Antibody replacements against an Omegavirus helix-turn-helix protein

The target is a helix-turn-helix DNA binding domain protein from Omegavirus: MFDSYSDADLIRLATDAPYDTEIRAELWDRADMDVAYGRGCELGTELERRGIRKPLPAIMSARVNGTAVDRYRRRWER

The starting antibody Fv, its heavy (HC) and light (LC) chains each numbered sequentially: VH: EVQLEESGPELVKPGASVKISCKASGYTFTSYPINWLRQKPGQGLEWIGWVYGDNTGYNEKFKDKATLTADTSSSIVYMHLSSLTSDDNAVYFCTRLSFSGKRAYWGEGTLLTVSS VL: DILMTQTPLSLPVSLGDQASISCRSSQSLLNFRGINYLEWYLQKPGQSPTLLIYKVSNRASGVPDRFSGSGSGTDFTLKISRVEAEDLGVYYCFQHSNGTSTFGAGTKLEVK

Predicted structure:
Amino acid sequence: MFDSYSDADLIRLATDAPYDTEIRAELWDRADMDVAYGRGCELGTELERRGIRKPLPAIMSARVNGTAVDRYRRRWER
Amino acid sequence: EVQLEESGPELVKPGASVKISCKASGYTFTSYPINWLRQKPGQGLEWIGWVYGDNTGYNEKFKDKATLTADTSSSIVYMHLSSLTSDDNAVYFCTRLSFSGKRAYWGEGTLLTVSS
Amino acid sequence: DILMTQTPLSLPVSLGDQASISCRSSQSLLNFRGINYLEWYLQKPGQSPTLLIYKVSNRASGVPDRFSGSGSGTDFTLKISRVEAEDLGVYYCFQHSNGTSTFGAGTKLEVK
């Protein structure tokens, strides 16, 4: 969906549409890709500076559904 | 649409070098890495290296065999393979591999045949 | 470099069986943000590989729910709950964490 958009374009769009989780997800995927492929952390640093937050991961959603509590309880029961 | 167009097949003698190209279109070239892979007949995929903007990364196995470059203004990635032997017989792919579930895009492959 | 070891290399099954494929890395795939960038691809004969699973356990678009992935760190598993004929081919694990990219050697899923 965002194949023809530059990082700067997406940052502008994220600023203009702060509730759009797809734009924020794409930016953070690119930030992670930069780190994985040796470009460094500059994009992720800029996103944090601007307050462009990563969308909640599936793990955080599972915490709301009790999955994280179950993993935590099993650790203590050892 | 994202497309990756590789140069055509190569038939060369042992000891020669070749340069394989991959022209990318349909996306912001510098925003995604291009990976080079090879697949020998009847064998699995081997990762050679990647180009990502001005950056490159290599599989240690291939660092003395392959050199990766890019012309970002024309969106073309090149792979130079040197000192070729029959062990280098394979199809060579350029690919924009998946990241975070994005669709992977593959070149058609460049068949390299090293024969005497 | 990170080595990816797949087992088994050949997996004969009857259609309808469950299949399980293991992938082990020579070092942890967790990046500094605690994410494992580990994927599974399927290559059918004469075709380019297609993505099945990304980030360990997330199915790519259009992938049936009979495919599931699990694991963390160095140990990862792909399971197919009921193998169908269209599932036959070579399965690869692939990592792109920590500045490198590496495929496993592949597992050929075939009818016994």
């Amino acid at each position: 969906m965002f194949d023809s958009y530059s990082d700067a374009d997406l940052i502008r769009l994220a600023t203009d549409a702060p509730y759009d989780t797809e734009i924020r997800a794409e930016l953070w995927d690119r930030a992670d890709m930069d780190v994985a492929y040796g470009r460094g952390c500059e994009l992720g640093t800029e996103l944090e500076r601007r307050g462009i937050r990563k969308p909640l991961p599936a793990i955080m959603s599972a915490r709301v559904n009790g999955t994280a509590v179950d993993r935590y309880r099993r650790r203590w029961e050892r | 649409e994202v497309q990756l167009e590789e140069s055509g097949p190569e038939l060369v003698k042992p000891g020669a070098s070749v340069k394989i190209s991959c022209k990318a279109s349909g996306y912001t070239f510098t925003s995604y890495p291009i990976n080079w892979l090879r697949q020998k007949p009847g064998q699995g995929l081997e990762w050679i290296g990647w180009v990502y903007g001005d950056n490159t990364g290599y599989n240690e196995k291939f660092k003395d065999k392959a050199t990766l470059t890019a012309d970002t203004s024309s969106s073309i990635v090149y792979m130079h393979l040197s000192s070729l032997t029959s062990d280098d017989n394979a199809v060579y792919f350029c690919t924009r591999l998946s990241f975070s579930g994005k669709r992977a895009y593959w070149g058609e492959g460049t068949l390299l045949t090293v024969s005497s | 470099d990170i080595l990816m070891t797949q087992t088994p290399l050949s997996l004969p099954v009857s259609l309808g069986d469950q299949a399980s494929i293991s992938c082990r890395s020579s070092q942890s795939l967790l990046n500094f943000r605690g994410i494992n960038y580990l994927e599974w691809y399927l290559q059918k004969p004469g075709q380019s590989p297609t993505l099945l699973i990304y980030k360990v356990s997330n199915r790519a678009s259009g992938v049936p729910d009979r495919f599931s992935g699990s694991g963390s760190g160095t140990d990862f598993t792909l399971k197919i709950s009921r193998v169908e004929a269209e599932d036959l081919g070579v399965y690869y694990c692939f990592q792109h964490s920590n500045g490198t990219s590496t495929f496993g050697a592949g597992t050929k899923l075939e009818v016994k």

All structures and binding effects here are computed, and only experiments could confirm them.

Q: What comes of changing HC arginine 96 to proline and LC glycine 99 to phenylalanine?

A: The variant is predicted to bind more weakly than the start, which remains the working design. HC Arg96 forms a salt bridge with target Asp3, and LC Gly99 a backbone hydrogen bond with target Ala36. The variant cannot be placed reliably, but lost charge and added bulk are plausible causes.

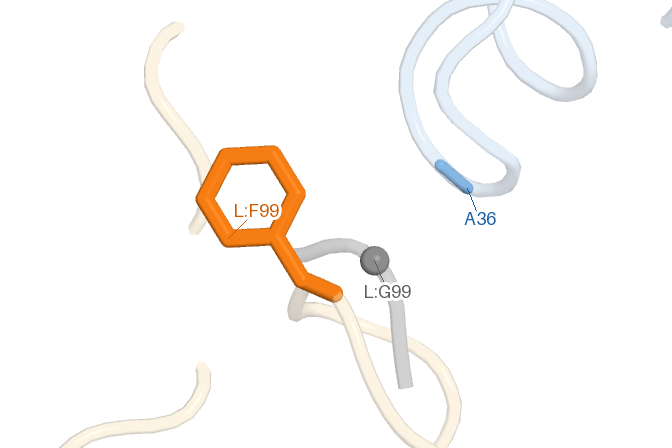
LC glycine 99 to phenylalanine, overlaid on the earlier pose near target Ala36, with the old residue gray, the new orange and the target blue. Here and below, any dashes link polar atoms that lie close in one sampled model; the text goes by what most predictions agree on, which may be fewer bonds.

Q: What about HC serine 31 to asparagine with HC tyrosine 52 to threonine?

A: The pair is computed to be unfavorable. HC Ser31 only grazes the target, whereas HC Tyr52 lies against target Met33, Tyr37 and Arg39 and hydrogen-bonds to Asp34. Threonine probably cannot span that patch, though the new contacts are uncertain.

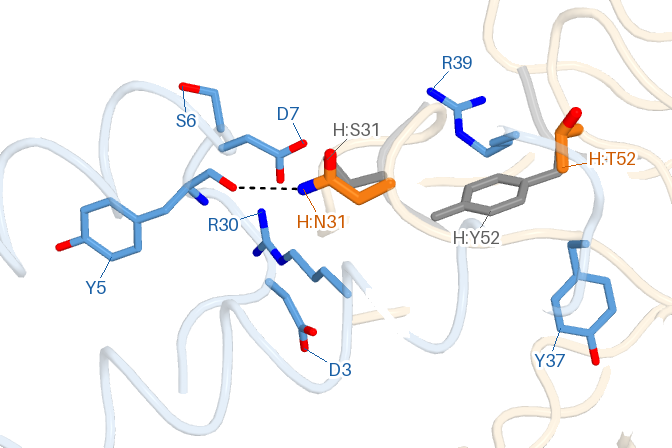
HC tyrosine 52 to threonine and serine 31 to asparagine, with target Asp7, Arg30, Tyr37 and Arg39.

Q: How do HC arginine 96 to aspartate and HC tyrosine 105 to phenylalanine fare?

A: This variant is predicted to bind worse. Its arrangement is unresolved, but aspartate would trade the salt bridge to target Asp3 for possible repulsion. HC Tyr105 only brushes that residue.

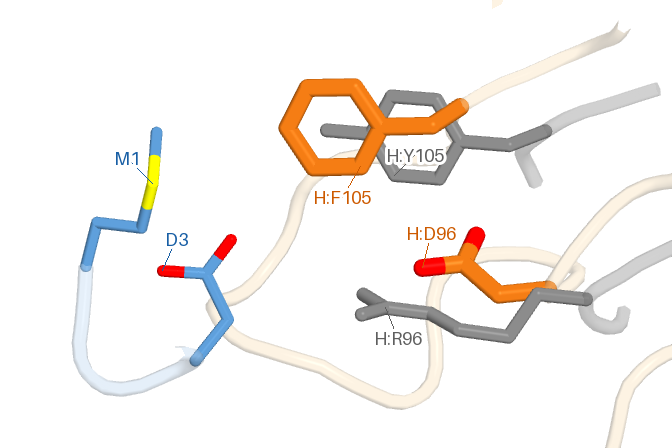
HC tyrosine 105 to phenylalanine and arginine 96 to aspartate, with target Met1 and Asp3.

Q: And HC threonine 28 to lysine with HC tyrosine 52 to valine?

A: Weaker binding is predicted. HC Thr28 hydrogen-bonds to the backbone of target Asp3 and Ser4. Losing its hydroxyl or the ring at HC 52 could matter, but no dependable structure emerges.

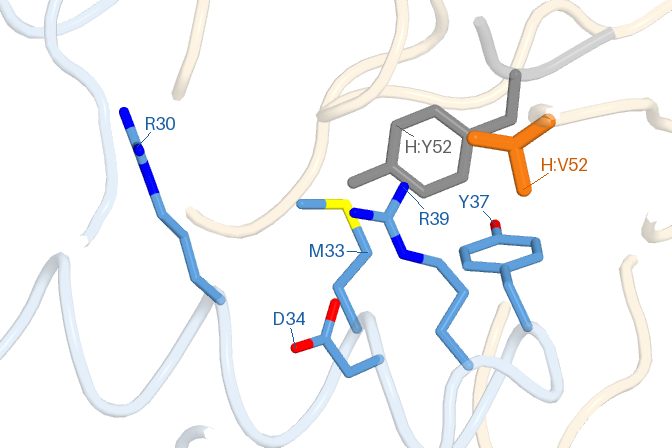
HC tyrosine 52 to valine, with target Met33, Asp34, Tyr37 and Arg39.

Q: What follows from LC phenylalanine 32 to isoleucine and LC asparagine 36 to threonine?

A: Together they are computed to be unfavorable. LC Phe32 rests on target Val35, while LC Asn36 has no lasting target contact. The variant's placement is uncertain, and the contacts leave the result unexplained.

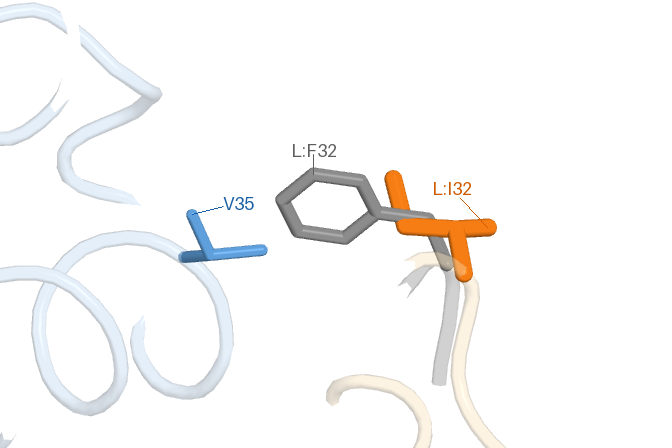
LC phenylalanine 32 to isoleucine, with target Val35.

Q: What about HC tyrosine 32 to aspartate with HC tyrosine 52 to asparagine?

A: The variant is predicted to bind more weakly. HC Tyr32 hydrogen-bonds to target Glu26 and Arg30, and both tyrosines cover target Met33. Small polar side chains would likely shield that methionine poorly, although the new geometry is unclear.

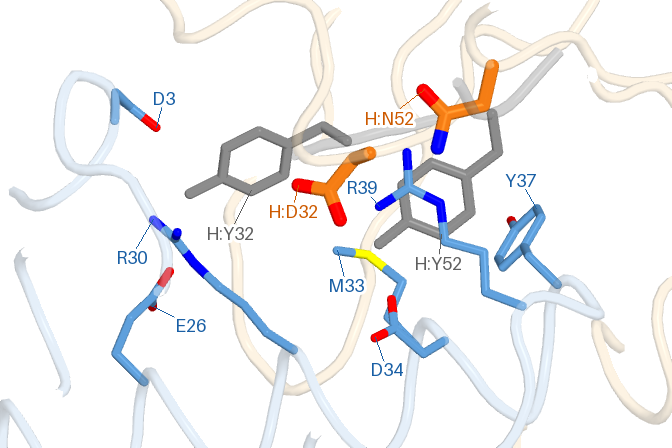
HC tyrosine 52 to asparagine and tyrosine 32 to aspartate, overlaid on the earlier pose with target Glu26, Arg30, Met33 and Tyr37.

Q: How do HC tyrosine 32 to serine and LC serine 101 to arginine fare?

A: Predicted binding is worse, and the start is still the working design. The model yields no trustworthy placement. Serine may be too short to keep the HC Tyr32 contacts, or arginine may crowd target Tyr37, which LC Ser101 just reaches.

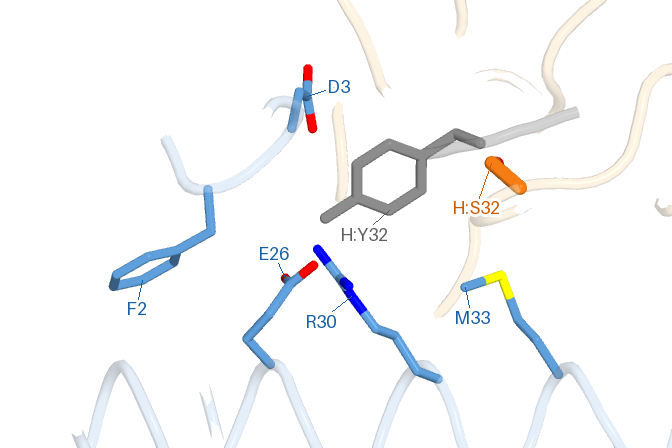
HC tyrosine 32 to serine, with target Glu26, Arg30 and Met33.

Q: And HC tyrosine 52 to tryptophan with HC phenylalanine 99 to tyrosine?

A: The variant is predicted to bind more tightly and becomes the working design. HC Trp52 gives up the hydrogen bond to target Asp34 but lies across Met33, Asp34, Tyr37 and Arg39. HC Tyr99 keeps target Met33 while losing Asp32 and Tyr37, and three hydrogen bonds disappear elsewhere. The broader tryptophan ring may compensate, but neither replacement is tested alone.

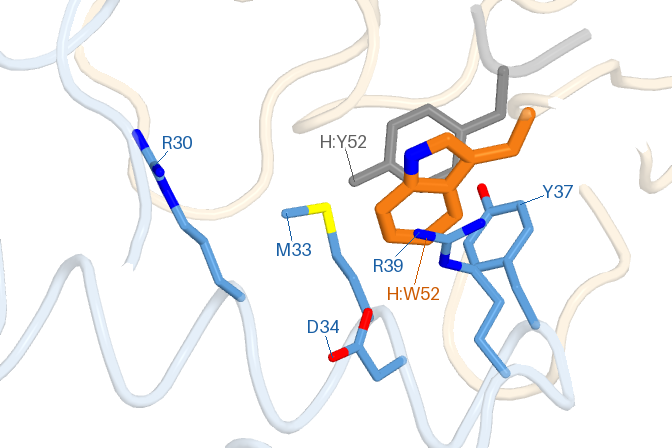
HC tyrosine 52 to tryptophan, with target Met33, Asp34, Tyr37 and Arg39.

Q: What follows from HC tryptophan 52 to tyrosine and LC phenylalanine 32 to isoleucine?

A: The pair is computed to be unfavorable. It shrinks the ring at HC 52 and removes LC Phe32, which now leans on target Tyr72 and Arg75. Without a reliable new structure, either could be responsible.

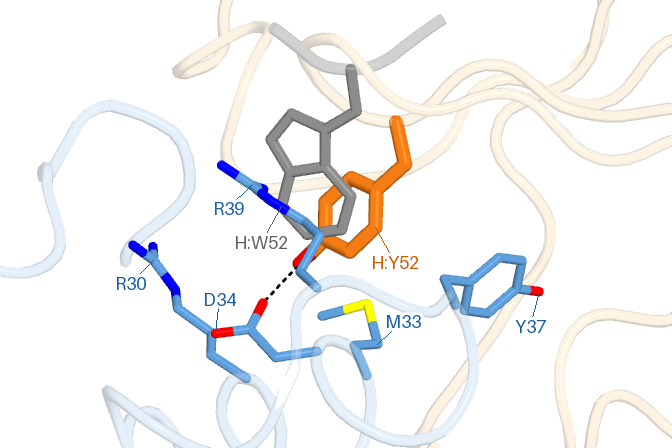
HC tryptophan 52 to tyrosine, with target Met33, Asp34, Tyr37 and Arg39.

Q: What about HC serine 100 to phenylalanine with LC asparagine 31 to valine?

A: This variant is predicted to bind worse. HC Phe100 touches target Asp29, Asp32 and Met33 but loses serine's hydrogen bonds to Glu26 and Asp29. Target Asp32 loses its hydrogen bond to LC Asn31 and its salt bridge to LC Arg33. Despite gains elsewhere, this acidic stretch seems to prefer polar partners.

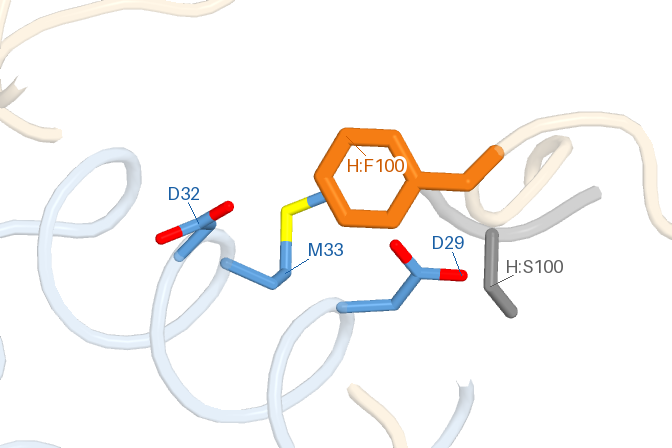
HC serine 100 to phenylalanine, with the old binder overlaid on the new pose near target Asp29, Asp32 and Met33.

Q: How do HC lysine 102 to asparagine and LC asparagine 31 to lysine fare?

A: The variant is predicted to bind far more weakly. HC Lys102 only grazes target Glu22, and LC Asn31 hydrogen-bonds to target Asp32. The new contacts are uncertain, and the old ones do not explain so large a drop.

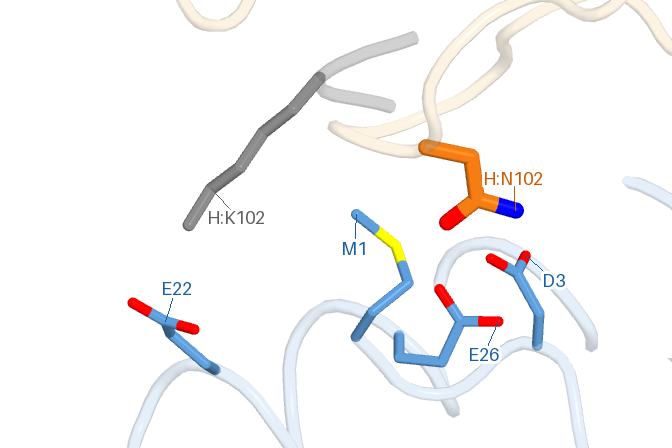
HC lysine 102 to asparagine, overlaid on the earlier pose with target Glu22 and Glu26.

Q: What comes of HC serine 31 to arginine, LC histidine 96 to isoleucine and LC serine 97 to histidine?

A: The set is computed to be favorable and joins the working design. Where serine made only glancing contact, HC Arg31 forms salt bridges with target Asp7 and Asp34, despite the nearby positive Arg30. LC Ile96 gains packing against target Ala36 and Tyr37, while LC His97, like serine, merely brushes Ala36. Charge pairing and nonpolar contact may both help, but the antibody also shifts and exchanges other hydrogen bonds, so the credit cannot be divided.

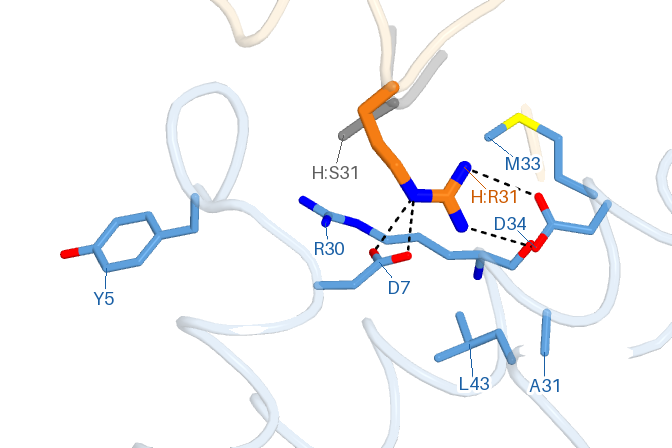
HC serine 31 to arginine, with target Asp7, Arg30 and Asp34.

Q: And HC arginine 96 to histidine with LC isoleucine 96 to valine?

A: Weaker binding is predicted. LC Val96 still meets target Ala36 and Tyr37, but HC His96 makes no steady contact. Losing the salt bridge to target Asp3 is the likelier cause, since histidine is shorter and mostly neutral.

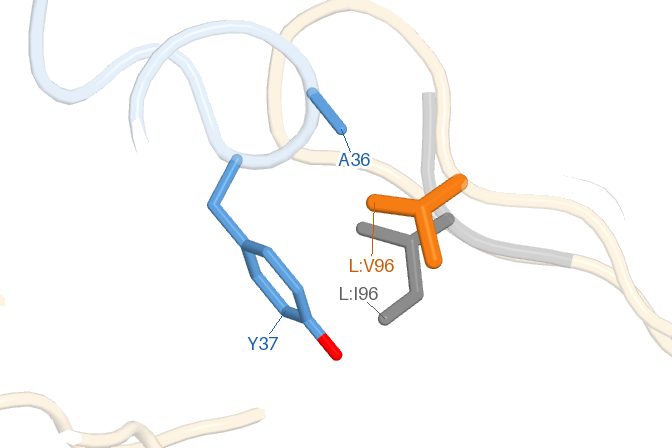
LC isoleucine 96 to valine, with target Ala36 and Tyr37.

Q: What follows from HC asparagine 55 to tyrosine and HC serine 100 to threonine?

A: This variant is predicted to bind far worse. HC Tyr55 rests against target Arg39 without asparagine's hydrogen bond. Target Asp29 still touches HC 100 but loses both the hydrogen bond there and a salt bridge with HC Lys102. Packing apparently substitutes poorly for these polar links.

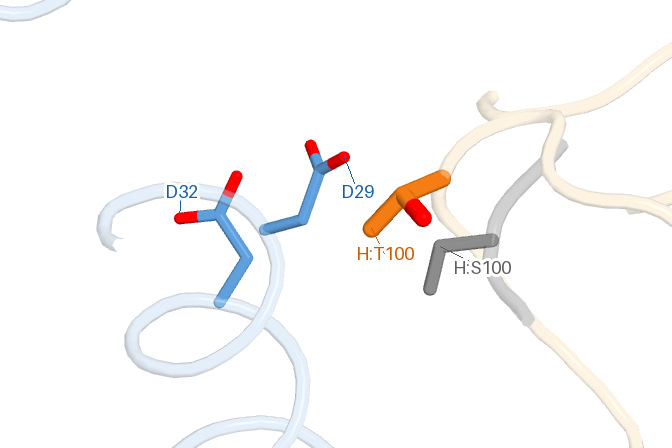
HC serine 100 to threonine, with target Asp29 and Asp32.

Q: What about HC asparagine 55 to glutamine with LC phenylalanine 32 to isoleucine?

A: The variant is predicted to bind better, and both replacements enter the working design. The longer HC Gln55 keeps the hydrogen bond to target Arg39 and adds packing. LC Ile32 meets target Val35, whereas phenylalanine by now has no steady contact. HC Arg31 loses a hydrogen bond to the target Arg30 backbone. LC Ile32 also appears in two unfavorable variants, so any benefit from it may depend on context.

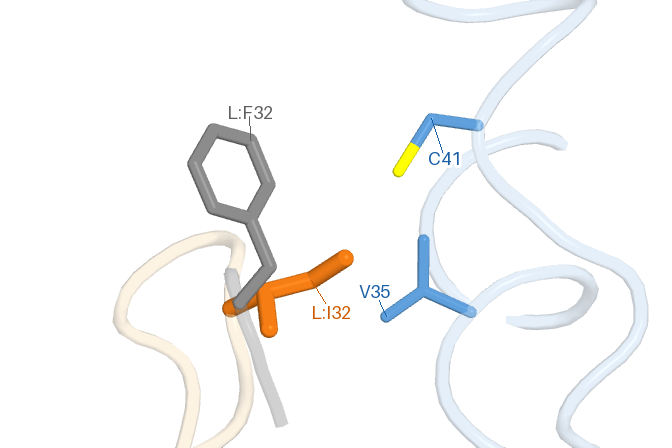
LC phenylalanine 32 to isoleucine, with target Val35 and Cys41.

Q: How do HC tyrosine 32 to histidine, HC asparagine 35 to glycine and HC tyrosine 99 to arginine fare?

A: They are computed to be unfavorable. The original residues hydrogen-bond to target Arg30, Tyr37 and Glu26 respectively, and both tyrosines touch Met33. In the shifted complex, HC His32 meets target Asp3, HC Gly35 has no steady contact, and HC Arg99 pairs with target Asp7 and Asp34 beside Arg30. These salt bridges seemingly cannot repay the losses.

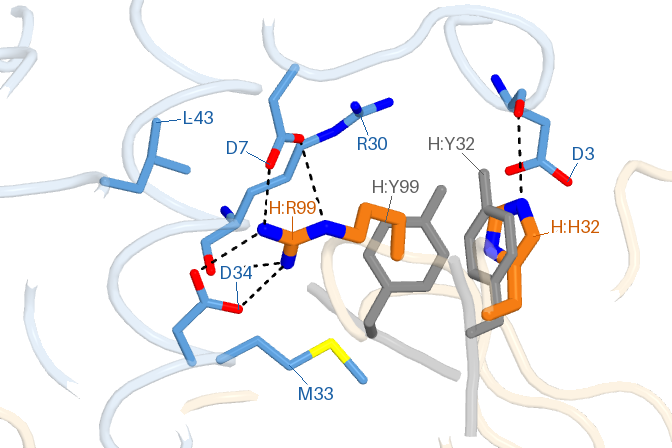
HC tyrosine 99 to arginine and tyrosine 32 to histidine, with the old binder overlaid on the new pose near target Asp3, Asp7, Arg30 and Asp34.

Q: And HC serine 98 to asparagine with LC arginine 33 to asparagine?

A: The variant is predicted to bind more weakly. Neither residue at HC 98 steadily engages the target. LC Asn33 keeps target Val35 and hydrogen-bonds to Asp32, but lacks arginine's contact with Trp28 and salt bridge to Glu48, suggesting that reach and charge matter here.

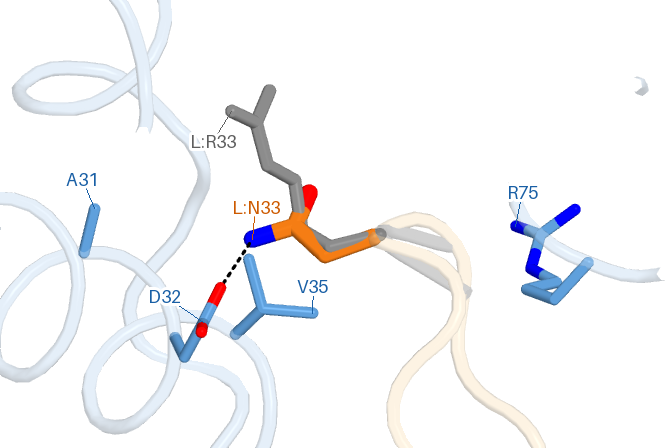
LC arginine 33 to asparagine, with the old binder overlaid on the new pose near target Asp32 and Val35.

Q: What comes of HC threonine 28 to alanine and HC tryptophan 52 to tyrosine?

A: Predicted binding is worse. HC Ala28 retains the backbone hydrogen bond to target Asp3 and touches Ser4. HC Tyr52 keeps most of tryptophan's contacts, exchanging packing against target Asp34 for a hydrogen bond. With gains and losses elsewhere too, the contacts give no clear cause.

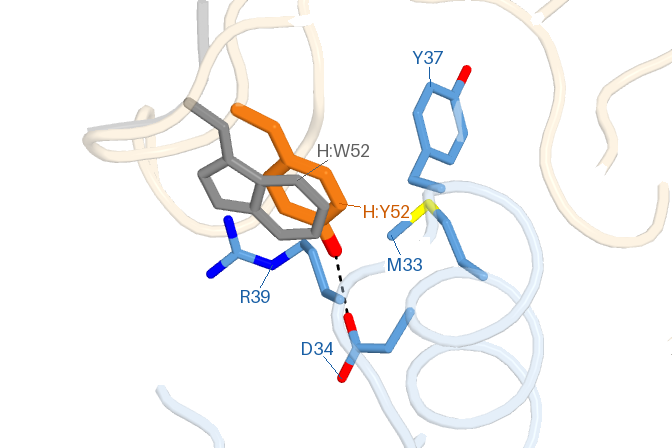
HC tryptophan 52 to tyrosine, with target Met33, Asp34, Tyr37 and Arg39.

The best design overall carries HC Arg31, Trp52, Gln55 and Tyr99 with LC Ile32, Ile96 and His97. It is predicted to bind far better than the start, with moderate confidence in its modelled interface.

Its sequence: VH: EVQLEESGPELVKPGASVKISCKASGYTFTRYPINWLRQKPGQGLEWIGWVWGDQTGYNEKFKDKATLTADTSSSIVYMHLSSLTSDDNAVYFCTRLSYSGKRAYWGEGTLLTVSS VL: DILMTQTPLSLPVSLGDQASISCRSSQSLLNIRGINYLEWYLQKPGQSPTLLIYKVSNRASGVPDRFSGSGSGTDFTLKISRVEAEDLGVYYCFQIHNGTSTFGAGTKLEVK

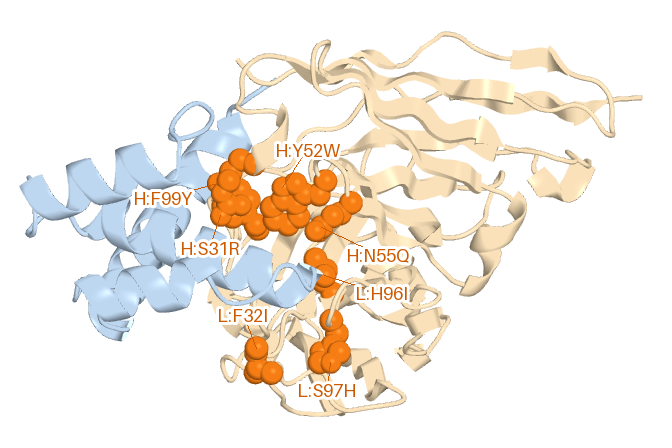
The final complex, with the target pale blue, the antibody pale orange and side chains that differ from the start as orange spheres.

The predictions favor aromatic cover for target Met33 from HC 32, 52 and 99, with tryptophan at HC 52, and nonpolar contact with target Ala36 and Tyr37 from LC 96. Around this center they favor long positive side chains facing target acids: HC Arg31 for Asp7 and Asp34, HC Arg96 for Asp3, HC Lys102 for Glu26 and Asp29, and LC Arg33 for Glu48. They also favor an amide at HC 55 for target Arg39 and serine at HC 100 for target Asp29. Because replacements always come in groups, each preference is an inference. On that basis, avoid small side chains at HC 32 and 52, added bulk at HC 100, and loss of the positive charges that meet the target's acids.